A surface that mixes arginines and lysines with aromatic and aliphatic side chains poses a double problem: a binder must cover the nonpolar patches without leaving buried charges unpaired. Such a site, formed by strands, loops and a little helix, was presented to a nanobody by an Apple domain-containing protein from Toxocara canis. All structures and effects on binding described here came from computation rather than experiment.

Target sequence: MCSAFASLLDCYNFYAGYYLLRSGNVIIPHVESVDSCLQKCANAEELYGFICRSVMVENKRNNCVLSKWDRLSRPDRFMRSNKFHINYYERICDLEQVCN

Starting nanobody: QVQLVESGGGLVQAGGSLRLSCAASRSLEDFESIGWYRQAPGKQRELVADIISSGKTFYADSVKGRFTIARDNAKNTAYLQMNSLKPEDTAVYYCNALDKELLTDELWGQGTQVTVSS

A model of the two together, with the target as the first chain:
């Protein structure tokens, strides 16, 4: 249901200050924007050979962490921290989910 | 330059025990998480156990109930107690630490060999 006309960000649920501990598959340093990071997740099967389920964006160095895991697959790793400048984006558009 | 040095590996018979140590050149309080990975020949490195700053611990299903991770901040050392060892536990074990400020900034030890004979 997430159409090609929605912004890329509309295909993700946002969780400020959250992360998946020790669950990163690809780290992309020095990204220009959050949108760049989300685009790489959407294309990760072609670019990196895995289906990306979630993204962590670390703002101190603008590091983009792509993960094949999410809250459902690793619920005990989903953690909140006010010490890290990190945000979690969870993909919702390619799992037959309805984006309303 | 921060270093992690593993020790305590070796050869042990199945059913035996070993304790691995990971000595850090700095305070363990500089790290949000300390963990142990292992890599058997021809396999991908896998996370075995980790402990975070709050003291919470995590274990791979294959080692739950047999392995225990702990940290001793006074000695700047983390430990992996491995009991009821099996041949499939044979691997090089690596200590890893994650920075408190930047989770993508991590340190690796050089590794210590654990060999479990049947």
């Amino acid at each position: 249901m997430c159409s090609a006309f929605a912004s890329l960000l509309d295909c993700y649920n946002f969780y400020a200050g959250y992360y998946l501990l020790r669950s990163g598959n690809v780290i992309i340093p020095h990204v220009e924007s959050v949108d760049s990071c989300l685009q790489k997740c959407a294309n990760a099967e072609e670019l990196y050979g895995f289906i990306c389920r979630s993204v962590m964006v670390e703002n101190k160095r603008n590091n983009c962490v792509l993960s094949k895991w999410d809250r459902l697959s690793r619920p005990d790793r989903f953690m909140r921290s006010n010490k890290f400048h990190i945000n979690y984006y969870e993909r919702i558009c390619d799992l037959e989910q309805v984006c309303n | 330059q921060v270093q992690l040095v593993e020790s305590g590996g070796g050869l042990v018979q199945a059913g035996g025990s070993l304790r691995l140590s990971c000595a850090a050149s700095r305070s363990l309080e500089d790290f949000e998480s300390i963990g142990w990975y292992r890599q058997a020949p021809g396999k991908q490195r896998e996370l075995v156990a980790d402990i975070i700053s709050s003291g919470k611990t995590f274990y791979a299903d294959s080692v739950k109930g047999r392995f225990t991770i702990a940290r001793d901040n006074a000695k700047n050392t983390a430990y992996l107690q491995m009991n009821s060892l099996k041949p499939e536990d044979t691997a090089v074990y690596y200590c890893n630490a994650l920075d408190k400020e930047l989770l993508t900034d991590e340190l690796w030890g050089q590794g210590t060999q654990v060999t479990v004979s049947s």

Residues are numbered sequentially along each chain, not by an antibody scheme. At the outset, the nanobody's framework and all three binding loops (CDR1, CDR2 and CDR3) converged on target R22, while CDR3 also reached across the neighboring strands and loops. Each design made one replacement in the reference, the best sequence up to that point.

## Design 1: F58L

With F58L, predicted binding weakened. In CDR2, the phenylalanine had rested against target D76, R77 and M79, whereas leucine reached only D76. Binder K56 gained a hydrogen bond to the D76 backbone, but binder D50 lost its salt bridge to R77. The broad ring probably covered this patch better and helped hold R77 in place, and F58 was retained.

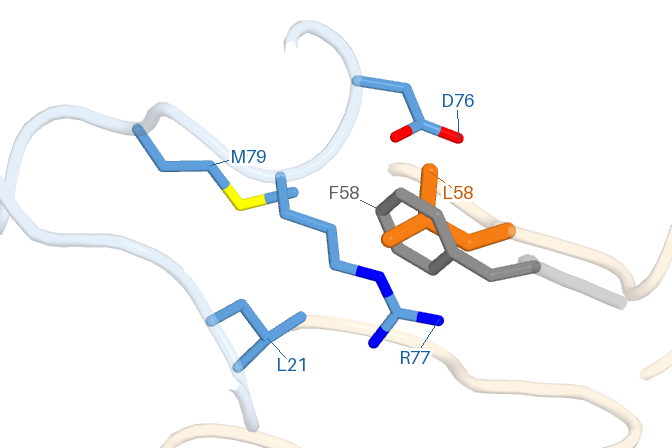
F58L beside target L21, D76, R77 and M79, with the old side chain gray, the new one orange and target residues blue. In every panel, a dashed line is a polar contact in that particular model; only those that persist from model to model count as bonds in the text.

## Design 2: L98I

The computed effect of L98I on binding was positive. Both isomers lay against target R22 from this CDR3 position, so the contacts did not explain the gain. Isoleucine branches closer to the backbone, which may have given it a better fit beside the arginine. This design became the reference.

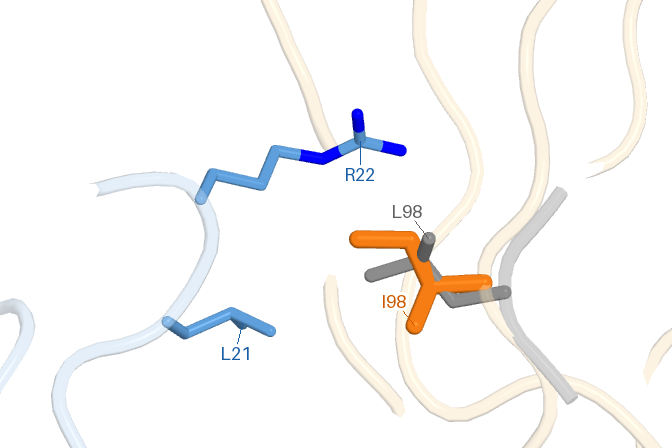
L98I near target L21 and R22.

## Design 3: L102F

Once L102F was adopted, the binder was predicted to hold the target more tightly. In CDR3, leucine had touched target E58, K60 and R61; phenylalanine kept K60 and R61. Elsewhere, binder F58 shifted from target D76 to L21. A flat ring can lie along lysine and arginine side chains and interact favorably with their positive charges, a plausible source of the gain. F102 joined I98 in the reference.

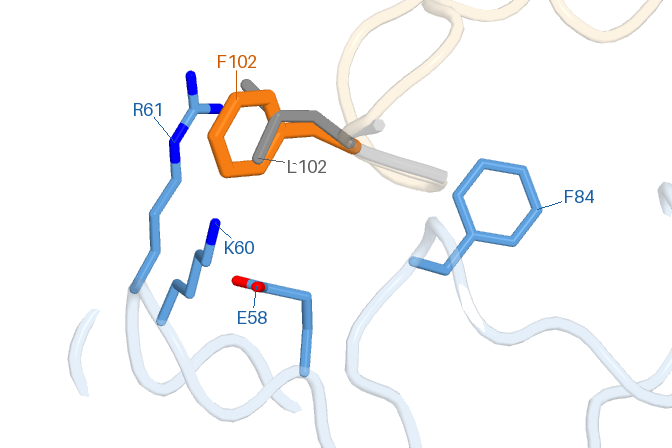
L102F with target E58, K60, R61 and F84.

## Design 4: D50E

Incorporating D50E sharply reduced predicted affinity. Like aspartate, glutamate at this CDR2 position packed against target R22 and formed salt bridges with R22 and R77. However, binder S33 lost its backbone hydrogen bond to R22, and binder F58 lost contact with target L21. The extra methylene group apparently preserved the charge pairing at the expense of the surrounding geometry, and D50 stayed.

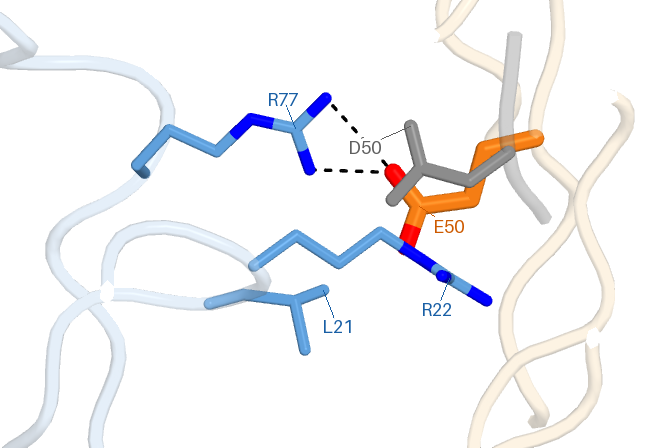
D50E alongside target L21, R22 and R77.

## Design 5: I98V

Set against the reference, I98V came out worse in modelled binding. By this stage the isoleucine touched target F84 as well as R22, and the shorter valine reached only R22. Binder S33 picked up target L21, while binder F58 moved from L21 to D76. Branching near the backbone was seemingly insufficient without isoleucine's length, so I98 was kept.

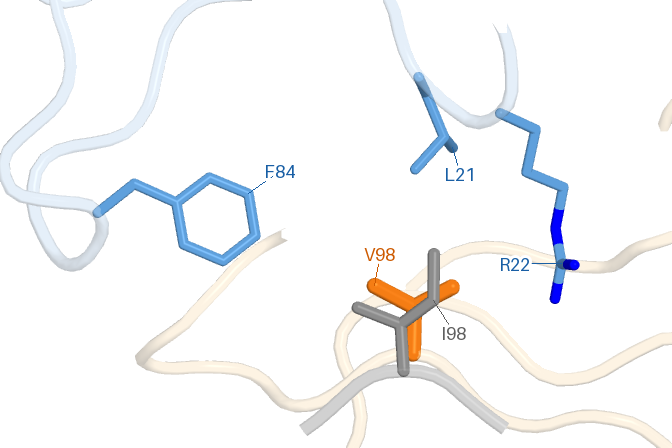
I98V near target L21, R22 and F84.

## Design 6: E101I

The binder with E101I was expected to bind far less avidly than the reference. This CDR3 glutamate only grazed target K83 and F84, and isoleucine only grazed H85. Binder I52 gained contact with target L21, but F58 lost it, and the backbone hydrogen bond from binder S33 to target R22 disappeared. Glutamate may have supported the loop's shape or complemented the nearby positive charge, and it was retained.

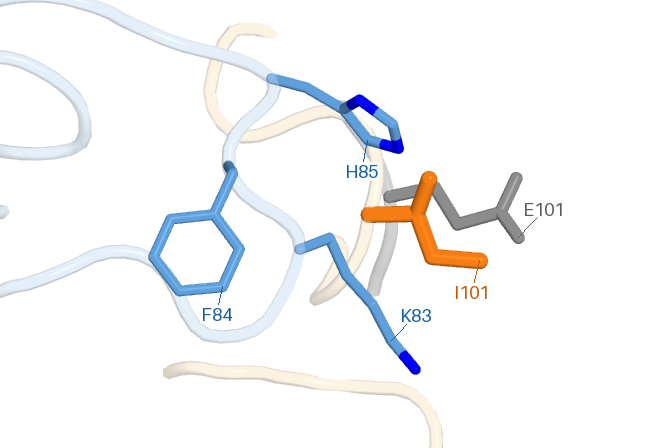
E101I beside target K83, F84 and H85.

## Design 7: I98L

With I98L, predicted binding weakened greatly. This replacement restored the original residue, now in the presence of F102. Leucine kept target R22 but missed F84, and binder F58 lost contact with target M79. Since leucine and isoleucine are the same size, the penalty pointed to shape as the deciding property. The reference kept I98.

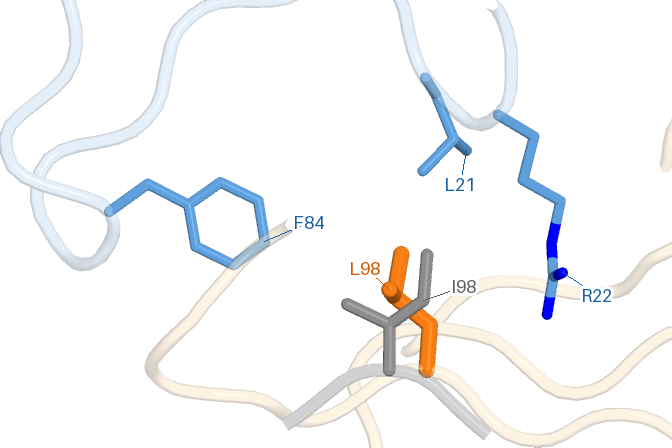
I98L with target L21, R22 and F84.

## Design 8: L103Y

The effect of L103Y on modelled binding was favorable. Leucine at this CDR3 position had packed against target Y19, F84 and I86. Tyrosine kept these partners, extended to M56 and V65, and formed hydrogen bonds to the backbone of L20 and S23. In addition, binder I52 gained target L21 and binder F58 regained D76.

Tyrosine probably suited this pocket because its ring filled nonpolar space while its hydroxyl found polar partners. Y103 was carried forward with I98 and F102.

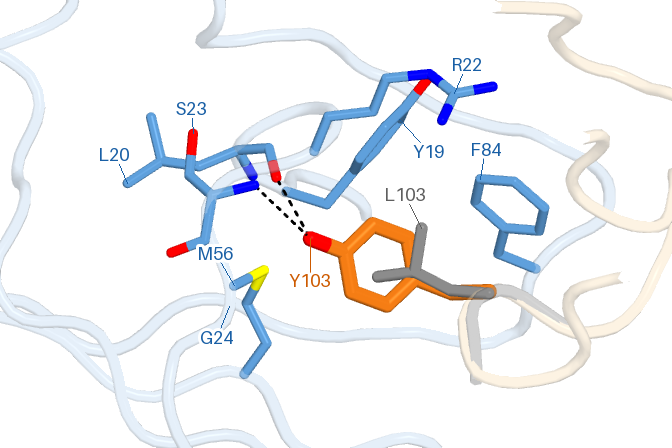
L103Y among target Y19, L20, R22, S23, G24, M56 and F84.

## Design 9: D105N

Once D105N was introduced, the binder was predicted to hold the target more loosely. The CDR3 aspartate had formed a salt bridge with target R61, which the neutral amide reduced to a hydrogen bond. Binder Y103 and T104 gained hydrogen bonds to target E58, while binder F58 lost D76. The new bonds apparently did not repay the loss of the charge pair, and D105 remained.

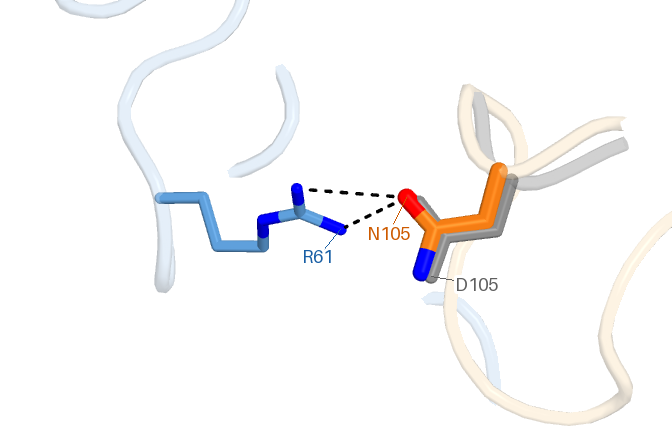
D105N next to target R61.

## Design 10: E32L

Incorporating E32L greatly lowered expected affinity. The CDR1 glutamate had leaned against target F84, a contact that leucine might seem able to supply, yet the variant could not be placed reliably on the target. The cause was therefore uncertain, although loss of negative charge near a positive surface may have contributed. E32 was kept.

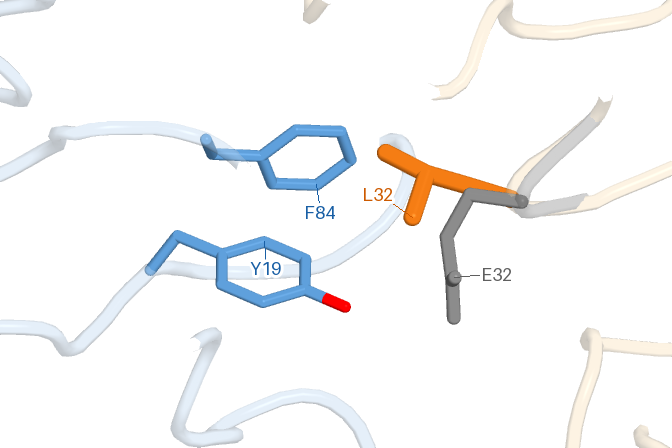
E32L, laid onto the earlier design's pose, with target Y19 and F84.

## Design 11: I34L

Compared with the reference, I34L was about equivalent in computed binding. Either side chain at this CDR1 position made only glancing contact with target R22. Exchanging nonpolar isomers presumably mattered little where so little of the interface was involved. With no clear gain, I34 stayed.

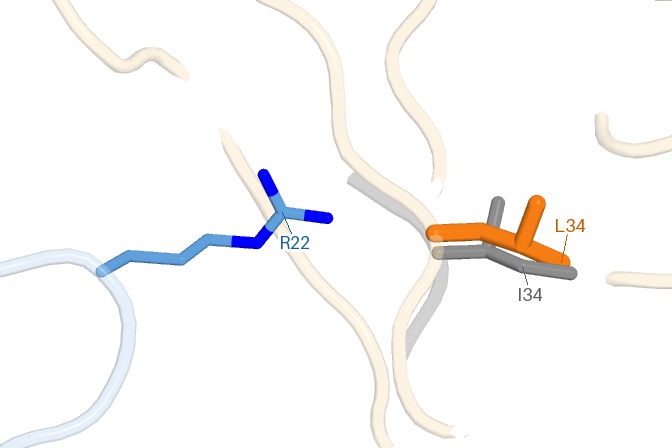
I34L near target R22.

## Design 12: S33L

The binder with S33L was expected to bind much less avidly than the reference. In CDR1, serine had hydrogen-bonded to target R22 through both its backbone and its side chain. Leucine left the model without a dependable binding arrangement. It removed the hydroxyl and added bulk beside the arginine, either of which could have been responsible. S33 was retained.

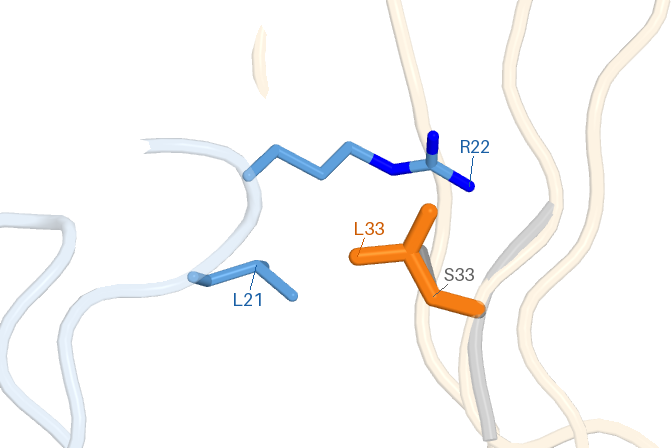
S33L, superimposed on the earlier design's pose, beside target L21 and R22.

## Design 13: D50R

With D50R, predicted binding fell steeply. Aspartate had paired with target R22 and R77, and no trustworthy complex emerged for the arginine variant. A long, positive side chain would probably have crowded and repelled both partners. Taken with D50E, this suggested that the position needed short reach as well as negative charge, and D50 remained.

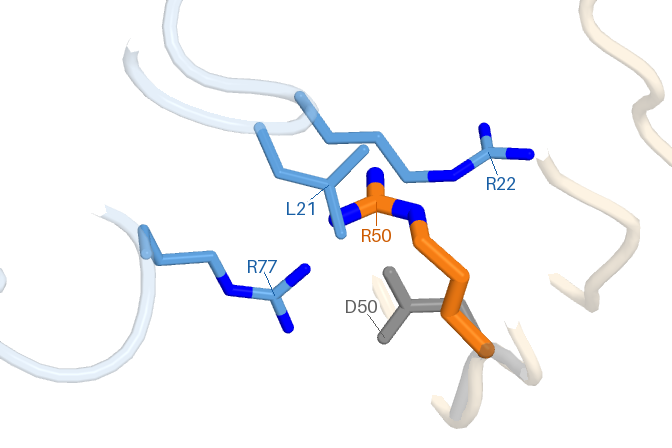
D50R, placed on the earlier design's pose, with target L21, R22 and R77.

## Design 14: S33N

The computed effect of S33N on binding was strongly negative. Asparagine can form hydrogen bonds, but it yielded no well-defined complex in which to inherit serine's bonds to target R22. Polarity alone thus seemed insufficient: like leucine, asparagine was probably too large or wrongly shaped for the space. The reference kept serine.

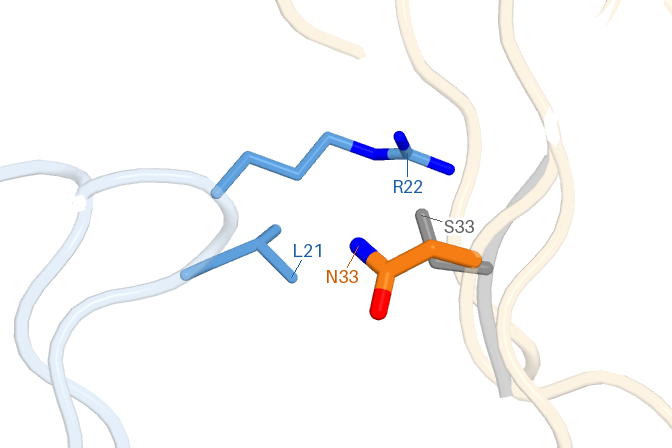
S33N, overlaid on the earlier design's pose, near target L21 and R22.

## Design 15: F102Y

With F102Y in place, the binder was predicted to bind much as before. Both rings lay against target K60 and R61, and the added hydroxyl found no new partner. The aromatic face shared by these residues therefore appeared to be the useful feature. F102 was retained.

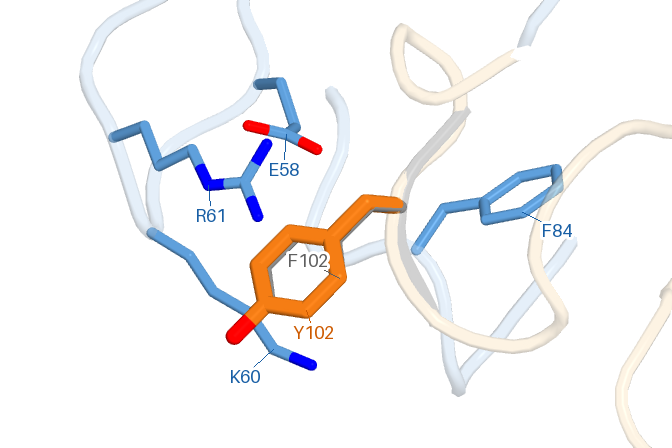
F102Y with target E58, K60, R61 and F84.

## Design 16: N96Y

Incorporating N96Y markedly reduced modelled affinity. Asparagine, near the base of CDR3, had supplied a hydrogen bond to target R22. With tyrosine, the binder's placement became uncertain. The large ring probably could not fit among the residues surrounding the arginine or put its hydroxyl where the amide had been. N96 stayed.

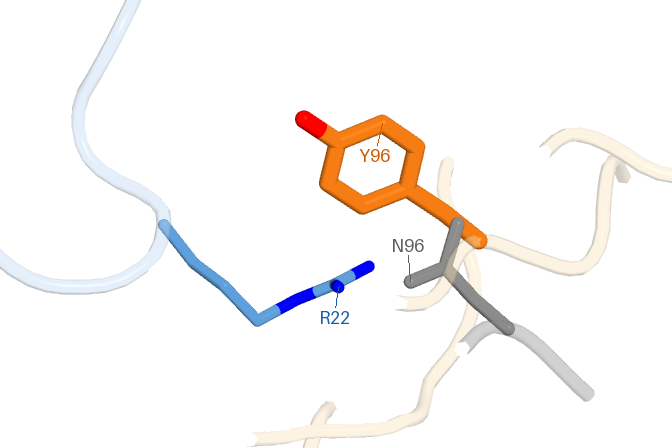
N96Y beside target R22.

## Design 17: I98W

Measured against the reference by computation, I98W was a far poorer binder. Isoleucine had spanned target R22 and F84, whereas tryptophan gave no credible docked structure. The indole was probably too bulky. Together with the valine and leucine designs, this implied a space with narrow limits on both size and shape, and I98 was kept.

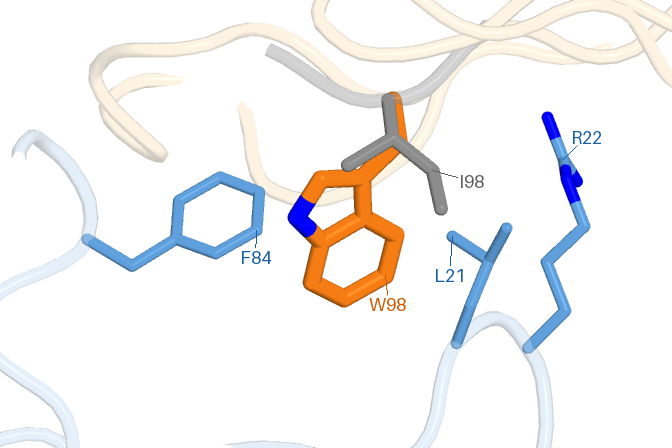
I98W, laid onto the earlier design's pose, among target L21, R22 and F84.

## Design 18: Y103I

The binder with Y103I was expected to bind less avidly than the reference. Isoleucine touched target Y19, F84 and I86, as leucine once had, but gave up M56, V65 and the hydrogen bonds to the L20 and S23 backbone. Binder I52 and F58 also lost target L21. Tyrosine's advantage could have come from its reach, its hydroxyl or both, and it was retained.

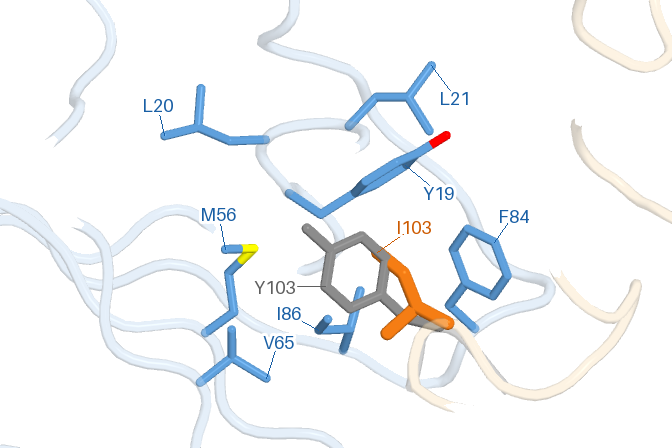
Y103I with target Y19, L20, L21, M56, V65, F84 and I86.

## Design 19: S33P

With S33P, predicted binding weakened severely. Serine's hydrogen bonds had tied CDR1 to target R22, and the proline variant could not be positioned with confidence. Proline is compact, but it lacks both a hydroxyl and a backbone amide hydrogen, and it restricts loop geometry. All the replacements at this position thus suggested a need for serine's small, polar form, and S33 remained.

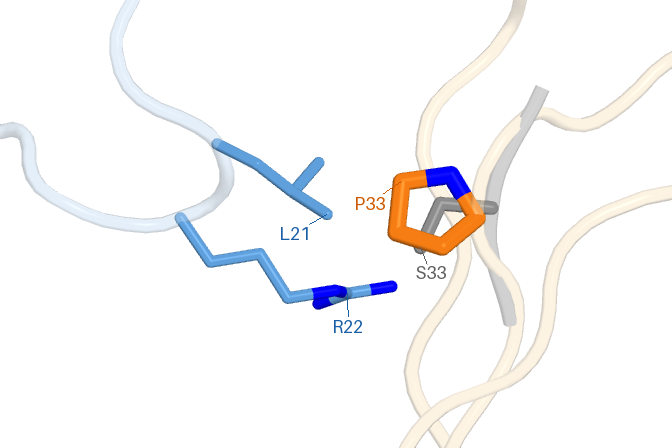
S33P, superimposed on the earlier design's pose, near target L21 and R22.

## What the target favored

The best sequence was design 8, which carried L98I + L102F + L103Y, all in CDR3. It was predicted to bind far better than the starting nanobody, and its interface was modelled with confidence.

Final nanobody: QVQLVESGGGLVQAGGSLRLSCAASRSLEDFESIGWYRQAPGKQRELVADIISSGKTFYADSVKGRFTIARDNAKNTAYLQMNSLKPEDTAVYYCNAIDKEFYTDELWGQGTQVTVSS

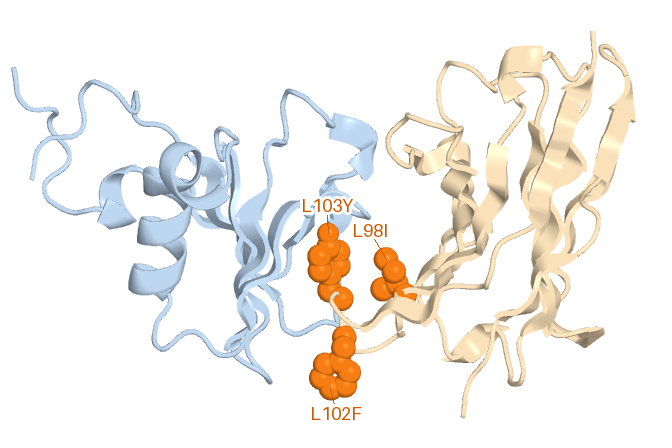
The whole final complex, with the target pale blue, the binder pale orange and the side chains that differ from the start as orange spheres.

The predictions favored a closely fitted, largely polar enclosure for target R22. Binder S33 and N96 supplied hydrogen bonds, and the short acid D50 bridged R22 and R77. Framework Y37 and L47 completed the enclosure but were not varied. At binder position 98, isoleucine best spanned target R22 and F84.

Around this center, the predictions favored aromatic side chains: binder F58 over target L21, D76, R77 and M79; phenylalanine or tyrosine at 102 against target K60 and R61; and Y103 in the pocket lined by target Y19, M56, V65, F84 and I86. They also favored keeping binder D105 opposite target R61, and the glutamates at 32 and 101.

The changes to avoid, on these predictions, were adding bulk or positive charge around target R22, putting proline at binder position 33, neutralizing the acids, and exchanging the rings at 58, 102 and 103 for aliphatic side chains.